Biochemist: What is the target, and where does the binder sit?

Structural biologist: It is the ADP-ribose pyrophosphatase YjhB, a NUDIX enzyme from Actinomycetes. A 92-residue minibinder lays its second helix against a loop and a helix near the target's C-terminus. All structures and outcomes here come from computation, not experiment.

Biochemist: The target sequence is: MTYVERMRALVGREPLVLAGAGVLVWDDRRRVLLQQRSDDGTWSIPGGTVEPGEHLEDAARRELREETGLIAGALTLLAARSGPDCFVVYPNGDQCQVISLTYRADSWSGTLDLTDPETTDLRFFDPLDLPDMNPYNQTLFAHLAAEGHLK

The starting binder is: SEIEEEIADLKDAMVDYEARKQVATAELEVAEKEYLALNPGSLKKVPGDDTPLGKKVRALSSEVRRLQSRIFIAEHVIKLLAEKLARIIAAQ

This is the structural model for those sequences.
């Protein structure tokens, strides 16, 4: 049972404050890796919730590997975000305030592996031609753009 | 300034995105009406069939959603850049 599942059993739909770690992976043509969700078809960077006792970079590496098969080398923290843009209401009514950590993988290896049943596609996108993304990822990419991290 | 120039460029891009979204939305409405006329009794959902009309409805729906996402991002970048500019001015 995950930490989030245990906390939901205790607090119901009260907002949970969680740390999320995501990873920007760039190819040699300056395109960013996104994954497509099976439930709504929207695209996002790879990432997920930090577990109790887990270092932030370990969470980022774990989520990247689990969701994409890729192994990150060195990581650089690009953004730490919170506030209303990082407040998520899921379809079942669950509410999360995410402390959103976004890393760049300075290097990476491996081959894309589409084994996660909740992911229908993995693709590199030109940041000037982004696909349909959920609001959480939309505001992330707006922040990265405003800070010059998508050039 | 570079920030003001970037905001202006984004506003110009948004004019284009809005115009393209309007066209795609109008085309989608026509294609949906055509689909329902040929498939009475089907649910009012994006069709999943492989007919040319079904594929057209899906492609137009996807294009509208993609353009709406780009508009949202551009609006948010403009807001963030405007806030950044205001902080710079206030610090002078």
């Amino acid at each position: 049972m995950t930490y989030v599942e245990r906390m939901r059993a205790l607090v119901g739909r009260e907002p949970l404050v969680l740390a999320g770690a995501g990873v920007l992976v760039w190819d040699d043509r300056r395109r960013v890796l996104l994954q497509q969700r099976s439930d709504d078809g929207t695209w996002s960077i790879p990432g997920g919730t930090v577990e109790p006792g887990e270092h932030l970079e370990d969470a980022a590496r774990r989520e990247l590997r689990e969701e994409t098969g890729l192994i990150a080398g060195a990581l650089t923290l690009l953004a730490a975000r919170s506030g209303p843009d990082c407040f998520v209401v899921y379809p079942n009514g669950d509410q999360c305030q995410v402390i959103s950590l976004t890393y760049r993988a300075d290097s990476w290896s491996g081959t894309l592996d589409l084994t996660d049943p909740e992911t229908t596609d993995l693709r590199f996108f030109d940041p000037l031609d982004l696909p349909d993304m959920n609001p959480y990822n939309q505001t992330l990419f707006a922040h990265l753009a405003a800070e010059g991290h998508l050039k | 300034s570079e920030i003001e120039e970037e905001i202006a460029d984004l506003k110009d891009a948004m004019v284009d995105y809005e115009a393209r979204k309007q066209v795609a939305t109008a085309e989608l409405e026509v294609a949906e009406k055509e689909y329902l006329a040929l498939n009475p009794g089907s649910l009012k959902k994006v069709p999943g069939d492989d007919t040319p009309l079904g594929k057209k409805v899906r492609a137009l729906s996807s294009e509208v959603r993609r353009l709406q996402s780009r508009i949202f991002i551009a609006e948010h970048v403009i807001k963030l850049l405007a806030e950044k500019l205001a902080r710079i001015i206030a610090a002078q």

How do they meet?

Structural biologist: Along the target's loop, binder Arg65 and Arg70 form salt bridges with Asp132 and Asp129 respectively, Arg66 rests on Pro131, and Ser69 hydrogen-bonds to the Met133 backbone. Binder Phe72, Ile73, His76, Val77, Leu80 and Leu81 cover the target's helix from Gln138 to Ala146. Each mutant is made from the incumbent, the best binder so far, and compared with it.

Biochemist: Is complex formation favoured or disfavoured by lysine in place of Arg66?

Structural biologist: Favoured, in the prediction, so this becomes the incumbent. Lysine lies against target Pro131 as arginine does, and binder Arg70 gains a hydrogen bond to the backbone of target Asp129. The slimmer side chain may let its neighbour settle against the loop.

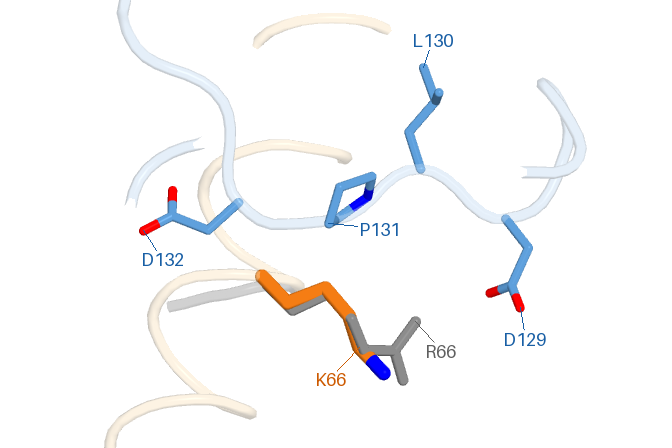
Lysine (orange) in place of Arg66 (gray), beside target residues Asp129 to Asp132 (blue). The close-ups each come from a single predicted structure, whose polar contacts are dashed; only those that persist from model to model count as bonds in the text.

Biochemist: What's the verdict on histidine in place of Lys66?

Structural biologist: Unfavourable, with much weaker predicted binding. The mutant has no reliable placement on the target. Lysine and arginine both offer target Pro131 a flexible chain and put positive charge near an acidic loop, which a short, mostly neutral ring probably cannot match.

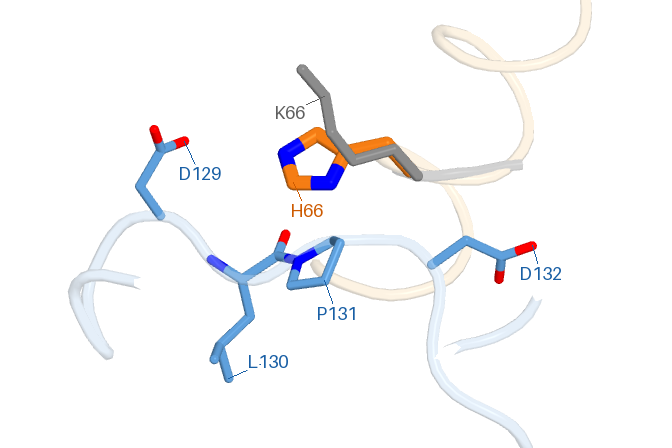
Histidine in place of Lys66, overlaid on the incumbent's pose near target Pro131.

Biochemist: Predict the consequence of alanine in place of Glu6 for target engagement.

Structural biologist: Much weaker engagement is expected. Glu6, on the binder's first helix, only grazes target Ala145 and Lys151, and alanine makes no lasting contact. Losing attraction to the lysine may contribute, but such light contacts don't explain so large a drop.

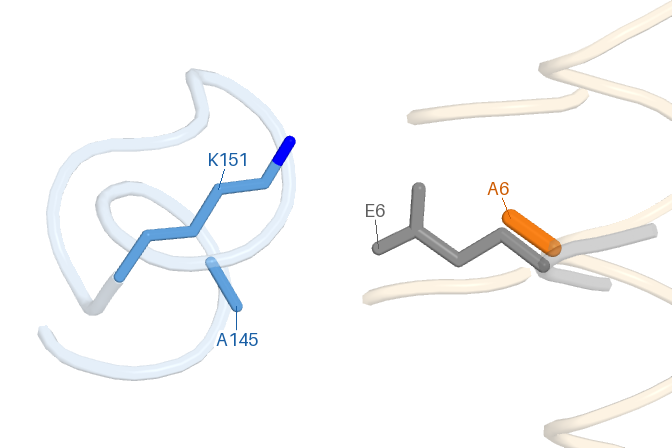
Alanine in place of Glu6, with target Ala145 and Lys151.

Biochemist: Does proline in place of Arg70 give better affinity than the incumbent has?

Structural biologist: No, far poorer predicted affinity. Arginine pairs with target Asp129 and hydrogen-bonds to the backbone there and at Leu130, whereas the mutant finds no convincing bound position. Proline can supply none of those bonds and probably distorts the binding helix too.

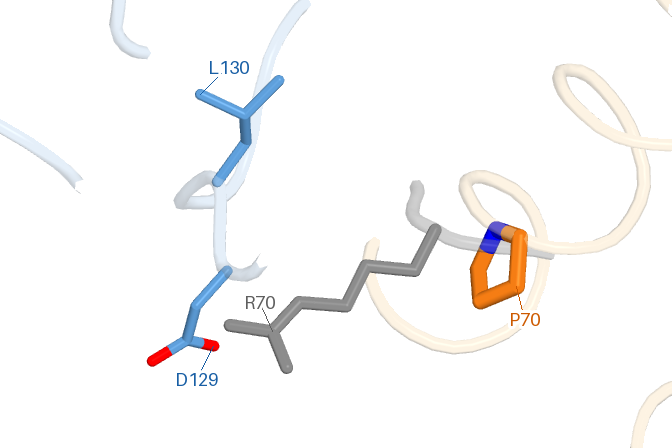
Proline in place of Arg70, with target Asp129 and Leu130.

Biochemist: Is complex formation favoured or disfavoured by asparagine in place of Leu36?

Structural biologist: Neither; predicted formation is essentially unaffected, and the incumbent stays. Neither residue at this first-helix position keeps contact with the target, which plausibly explains the tolerance.

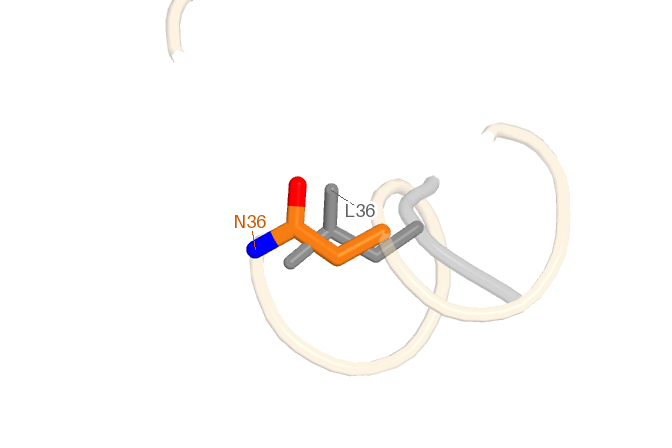
Asparagine in place of Leu36, with no target residue near enough to draw.

Biochemist: What's the verdict on tyrosine in place of Arg65, together with isoleucine in place of Val77?

Structural biologist: Unfavourable: modelled binding is far weaker, with no dependable pose. Tyrosine cannot keep the salt bridge to target Asp132, and isoleucine may crowd the spot where valine meets target Ala142 and Ala146. Either substitution, or both, could be responsible.

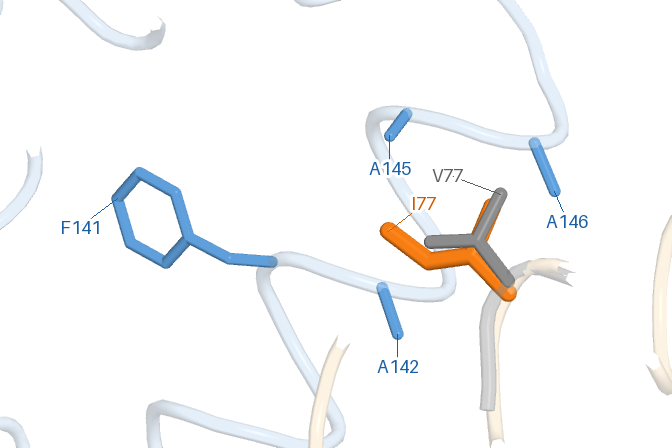
Isoleucine in place of Val77, overlaid on the incumbent's pose near target Phe141, Ala142, Ala145 and Ala146.

Biochemist: What do you predict for alanine in place of Leu38 plus leucine in place of His76?

Structural biologist: Stronger engagement is predicted, and both enter the incumbent. Position 38 has no persistent target contact before or after. Leucine at 76 gives up histidine's hydrogen bond to target Asp85 but still lies against Thr139 and Ala142, while binder Glu6 gains a salt bridge to target Lys151. This mutant alone cannot apportion the credit.

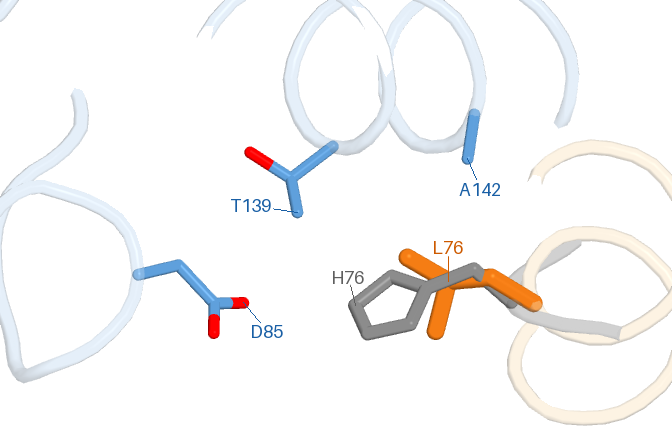
Leucine in place of His76, with target Asp85, Thr139 and Ala142.

Biochemist: Does histidine back in place of Leu76, keeping Ala38, give better affinity?

Structural biologist: No, poorer computed affinity, which isolates a benefit from leucine. The hydrogen bond to target Asp85 returns, but binder Glu6 loses its bridge to Lys151 and binder Val77 its contact with Ala145. The methyl groups of target Thr139 and Ala142 seem to suit a nonpolar partner better.

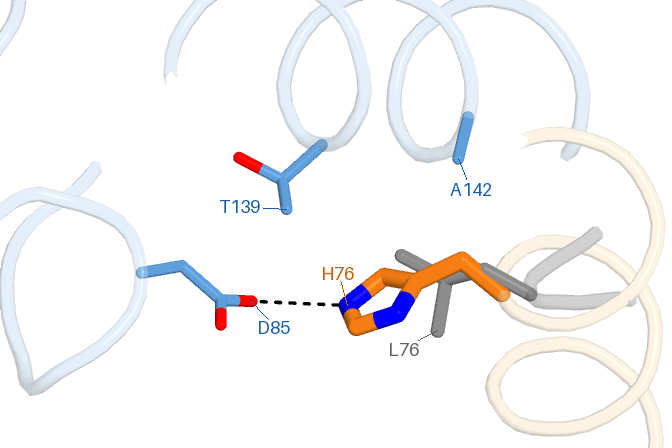
Histidine in place of Leu76, with target Asp85, Thr139 and Ala142.

Biochemist: Is complex formation favoured by isoleucine in place of Glu29 with aspartate in place of Leu76?

Structural biologist: It is strongly disfavoured in the modelling, and no clear pose emerges. Binder Glu29, on the first helix, has no regular target contact, while Leu76 covers target Thr139 and Ala142. Burying a charge there is the likelier culprit, though the two substitutions aren't separated.

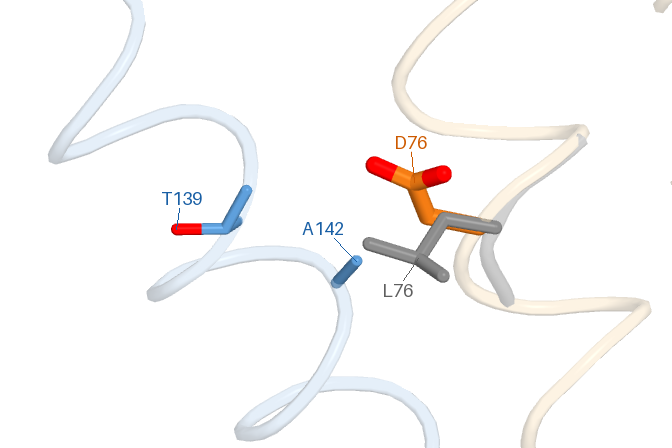
Aspartate in place of Leu76, overlaid on the incumbent's pose near target Thr139 and Ala142.

Biochemist: What's the verdict on glutamine in place of Arg70?

Structural biologist: Neutral. Predicted binding is about the same, so arginine stays. Glutamine trades the salt bridge with target Asp129 for a hydrogen bond and keeps the bond to the Leu130 backbone. Binder Lys66 now pairs with Asp129, perhaps compensating.

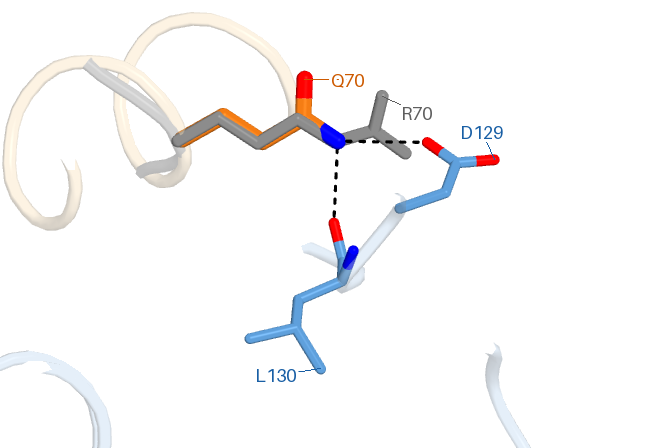
Glutamine in place of Arg70, with target Asp129 and Leu130.

Biochemist: Predict the consequence of valine in place of Leu76.

Structural biologist: Probably much weaker engagement, with no trustworthy pose computed. Valine is nonpolar too, but it may be too short to reach target Thr139 and Ala142, and its branch next to the backbone suits helices less well. Hydrophobicity alone seems insufficient.

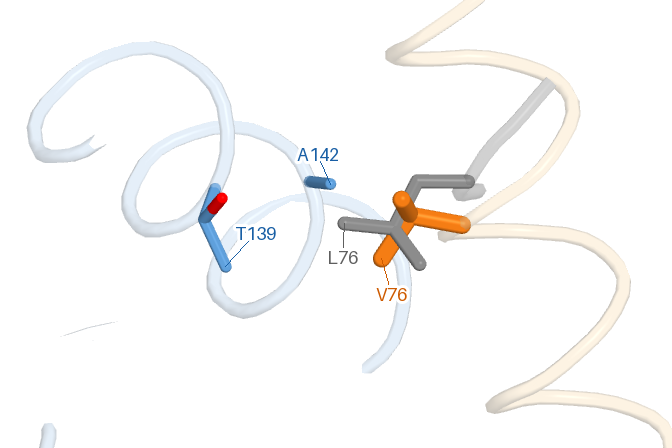
Valine in place of Leu76, with target Thr139 and Ala142.

Biochemist: Does glutamate in place of Leu80 improve on the incumbent's affinity?

Structural biologist: No, predicted affinity is far poorer, and the binder's placement becomes uncertain. Leucine nestles against target Ala142, His143 and Ala146. A carboxylate would presumably have to shed water there, with little in return from the alanines.

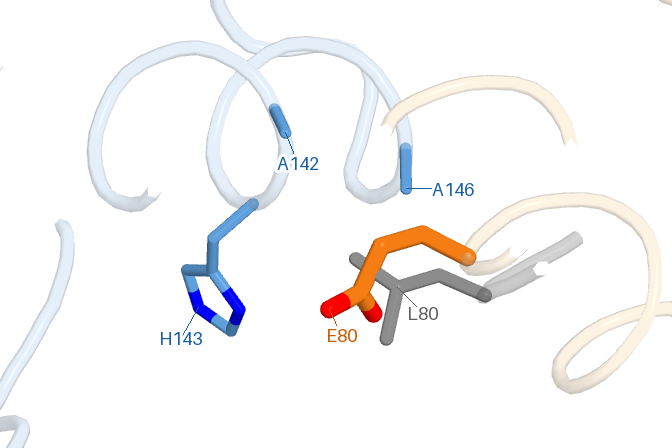
Glutamate in place of Leu80, with target Ala142, His143 and Ala146.

Biochemist: Is complex formation favoured or disfavoured by glutamine in place of Leu80?

Structural biologist: Heavily disfavoured in the prediction, again without a settled pose. Glutamine is uncharged, so charge alone cannot account for both results. The target patch around Ala142 and Ala146 appears to need leucine's nonpolar surface.

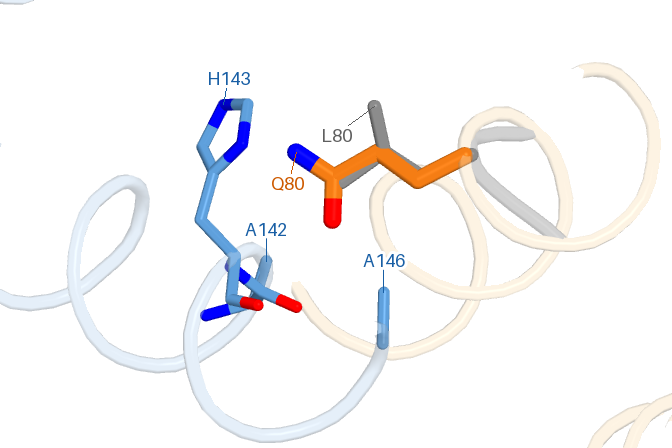
Glutamine in place of Leu80, overlaid on the incumbent's pose near target Ala142, His143 and Ala146.

Biochemist: What's the verdict on asparagine in place of Phe72?

Structural biologist: Favourable: predicted binding improves, making this the incumbent. Phenylalanine leans on target Gln138 and Thr139, whereas asparagine hydrogen-bonds to Gln138, which loses its bond to binder Ser69. This polar part of the target may prefer a compact amide to a bulky ring.

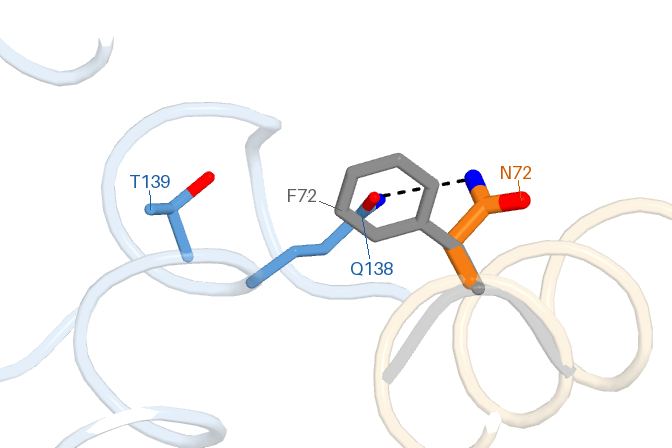
Asparagine in place of Phe72, with target Gln138 and Thr139.

Biochemist: With Asn72 in the binder, what do you expect from glutamine in place of Arg70?

Structural biologist: No real change in engagement is expected, and arginine stays. Glutamine again hydrogen-bonds to target Asp129 and the Leu130 backbone, while binder Lys66 takes over the salt bridge. Position 70 apparently needn't carry the charge itself.

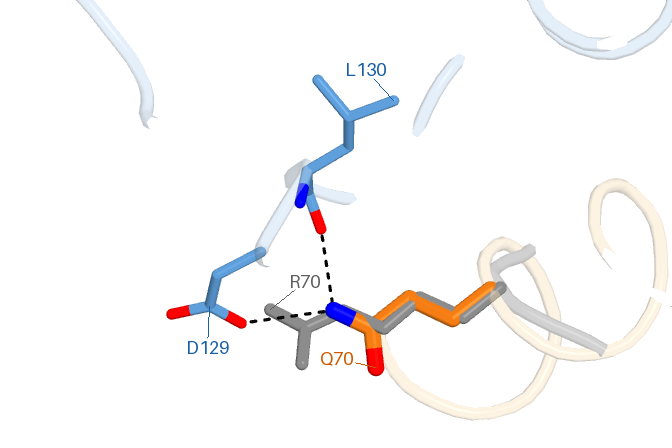
Glutamine in place of Arg70, beside target Asp129 and Leu130.

Biochemist: Does isoleucine in place of Asn72 give better affinity than the incumbent has?

Structural biologist: No, poorer modelled affinity. Isoleucine touches target Gln138 but cannot hydrogen-bond through its side chain, and binder Ser69 regains its bond to that residue. This resembles the phenylalanine arrangement, suggesting that Gln138 is better served from position 72.

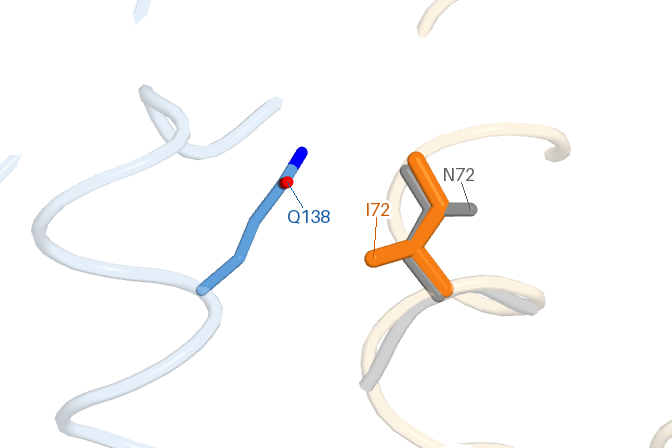
Isoleucine in place of Asn72, with target Gln138.

Biochemist: Is complex formation favoured by tyrosine in place of Lys66 with asparagine in place of Leu76?

Structural biologist: It is predicted to be greatly disfavoured, with no credible bound arrangement. Tyrosine swaps the flexible cation on target Pro131 for a ring, and asparagine offers target Thr139 and Ala142 a short polar group. Both resemble earlier unfavourable substitutions, but their shares are unknown.

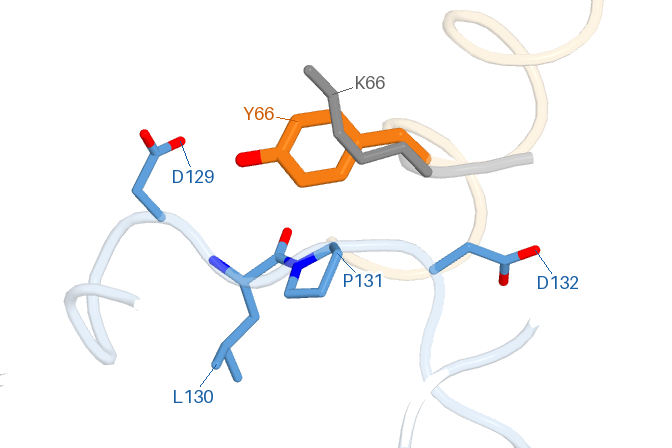
Tyrosine in place of Lys66, overlaid on the incumbent's pose near target Asp129 to Asp132.

Biochemist: What's the verdict on isoleucine in place of Lys84?

Structural biologist: Unfavourable, with far weaker computed binding and no well-defined pose. This second-helix lysine only brushes target Ala146, so its contacts don't explain the result. A lost attraction to nearby target Glu147 is conceivable, but speculative.

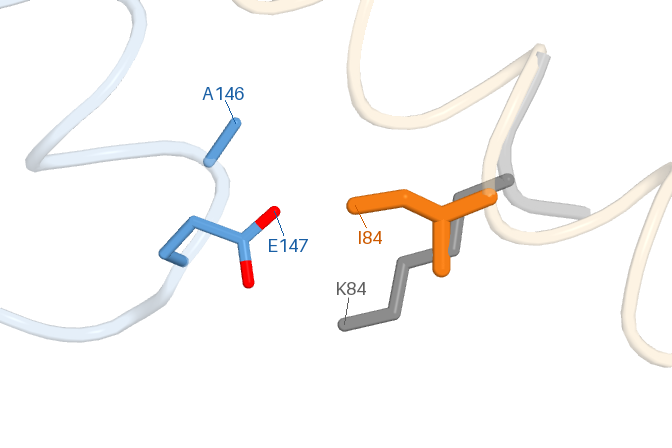
Isoleucine in place of Lys84, overlaid on the incumbent's pose near target Ala146 and Glu147.

Biochemist: Which design ranks highest overall?

Structural biologist: The one carrying Ala38, Lys66, Asn72 and Leu76, which is predicted to bind far better than the start, with a confidently modelled interface. Its sequence is: SEIEEEIADLKDAMVDYEARKQVATAELEVAEKEYLAANPGSLKKVPGDDTPLGKKVRALSSEVRKLQSRINIAELVIKLLAEKLARIIAAQ

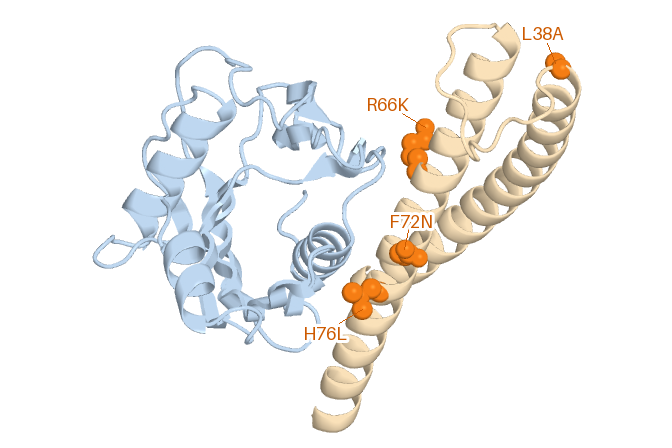
The final complex, with the target pale blue, the binder pale orange and side chains differing from the start as orange spheres.

Biochemist: So what does this target want from a binder?

Structural biologist: Along the target's acidic loop, the predictions favour long basic or hydrogen-bonding side chains: binder Arg65 against Asp132, Lys66 against Pro131, and arginine or glutamine at 70 for Asp129 and the Leu130 backbone. Binder Ser69 adds a bond to the target's Met133 backbone.

Along the target's helix, they favour a small polar partner for Gln138, binder Asn72, then leucines at binder positions 76 and 80 over the patch around target Ala142. Binder Ile73, Val77 and Leu81 complete that nonpolar face, though none is varied alone.

Within the binder, the predictions argue against histidine and perhaps other rings at 66, proline at 70, bulky nonpolar residues at 72, shorter or polar residues at 76, and polar residues at 80. They also favour keeping Glu6 and Lys84 at the rim, where substitution is costly despite modest contact with the target.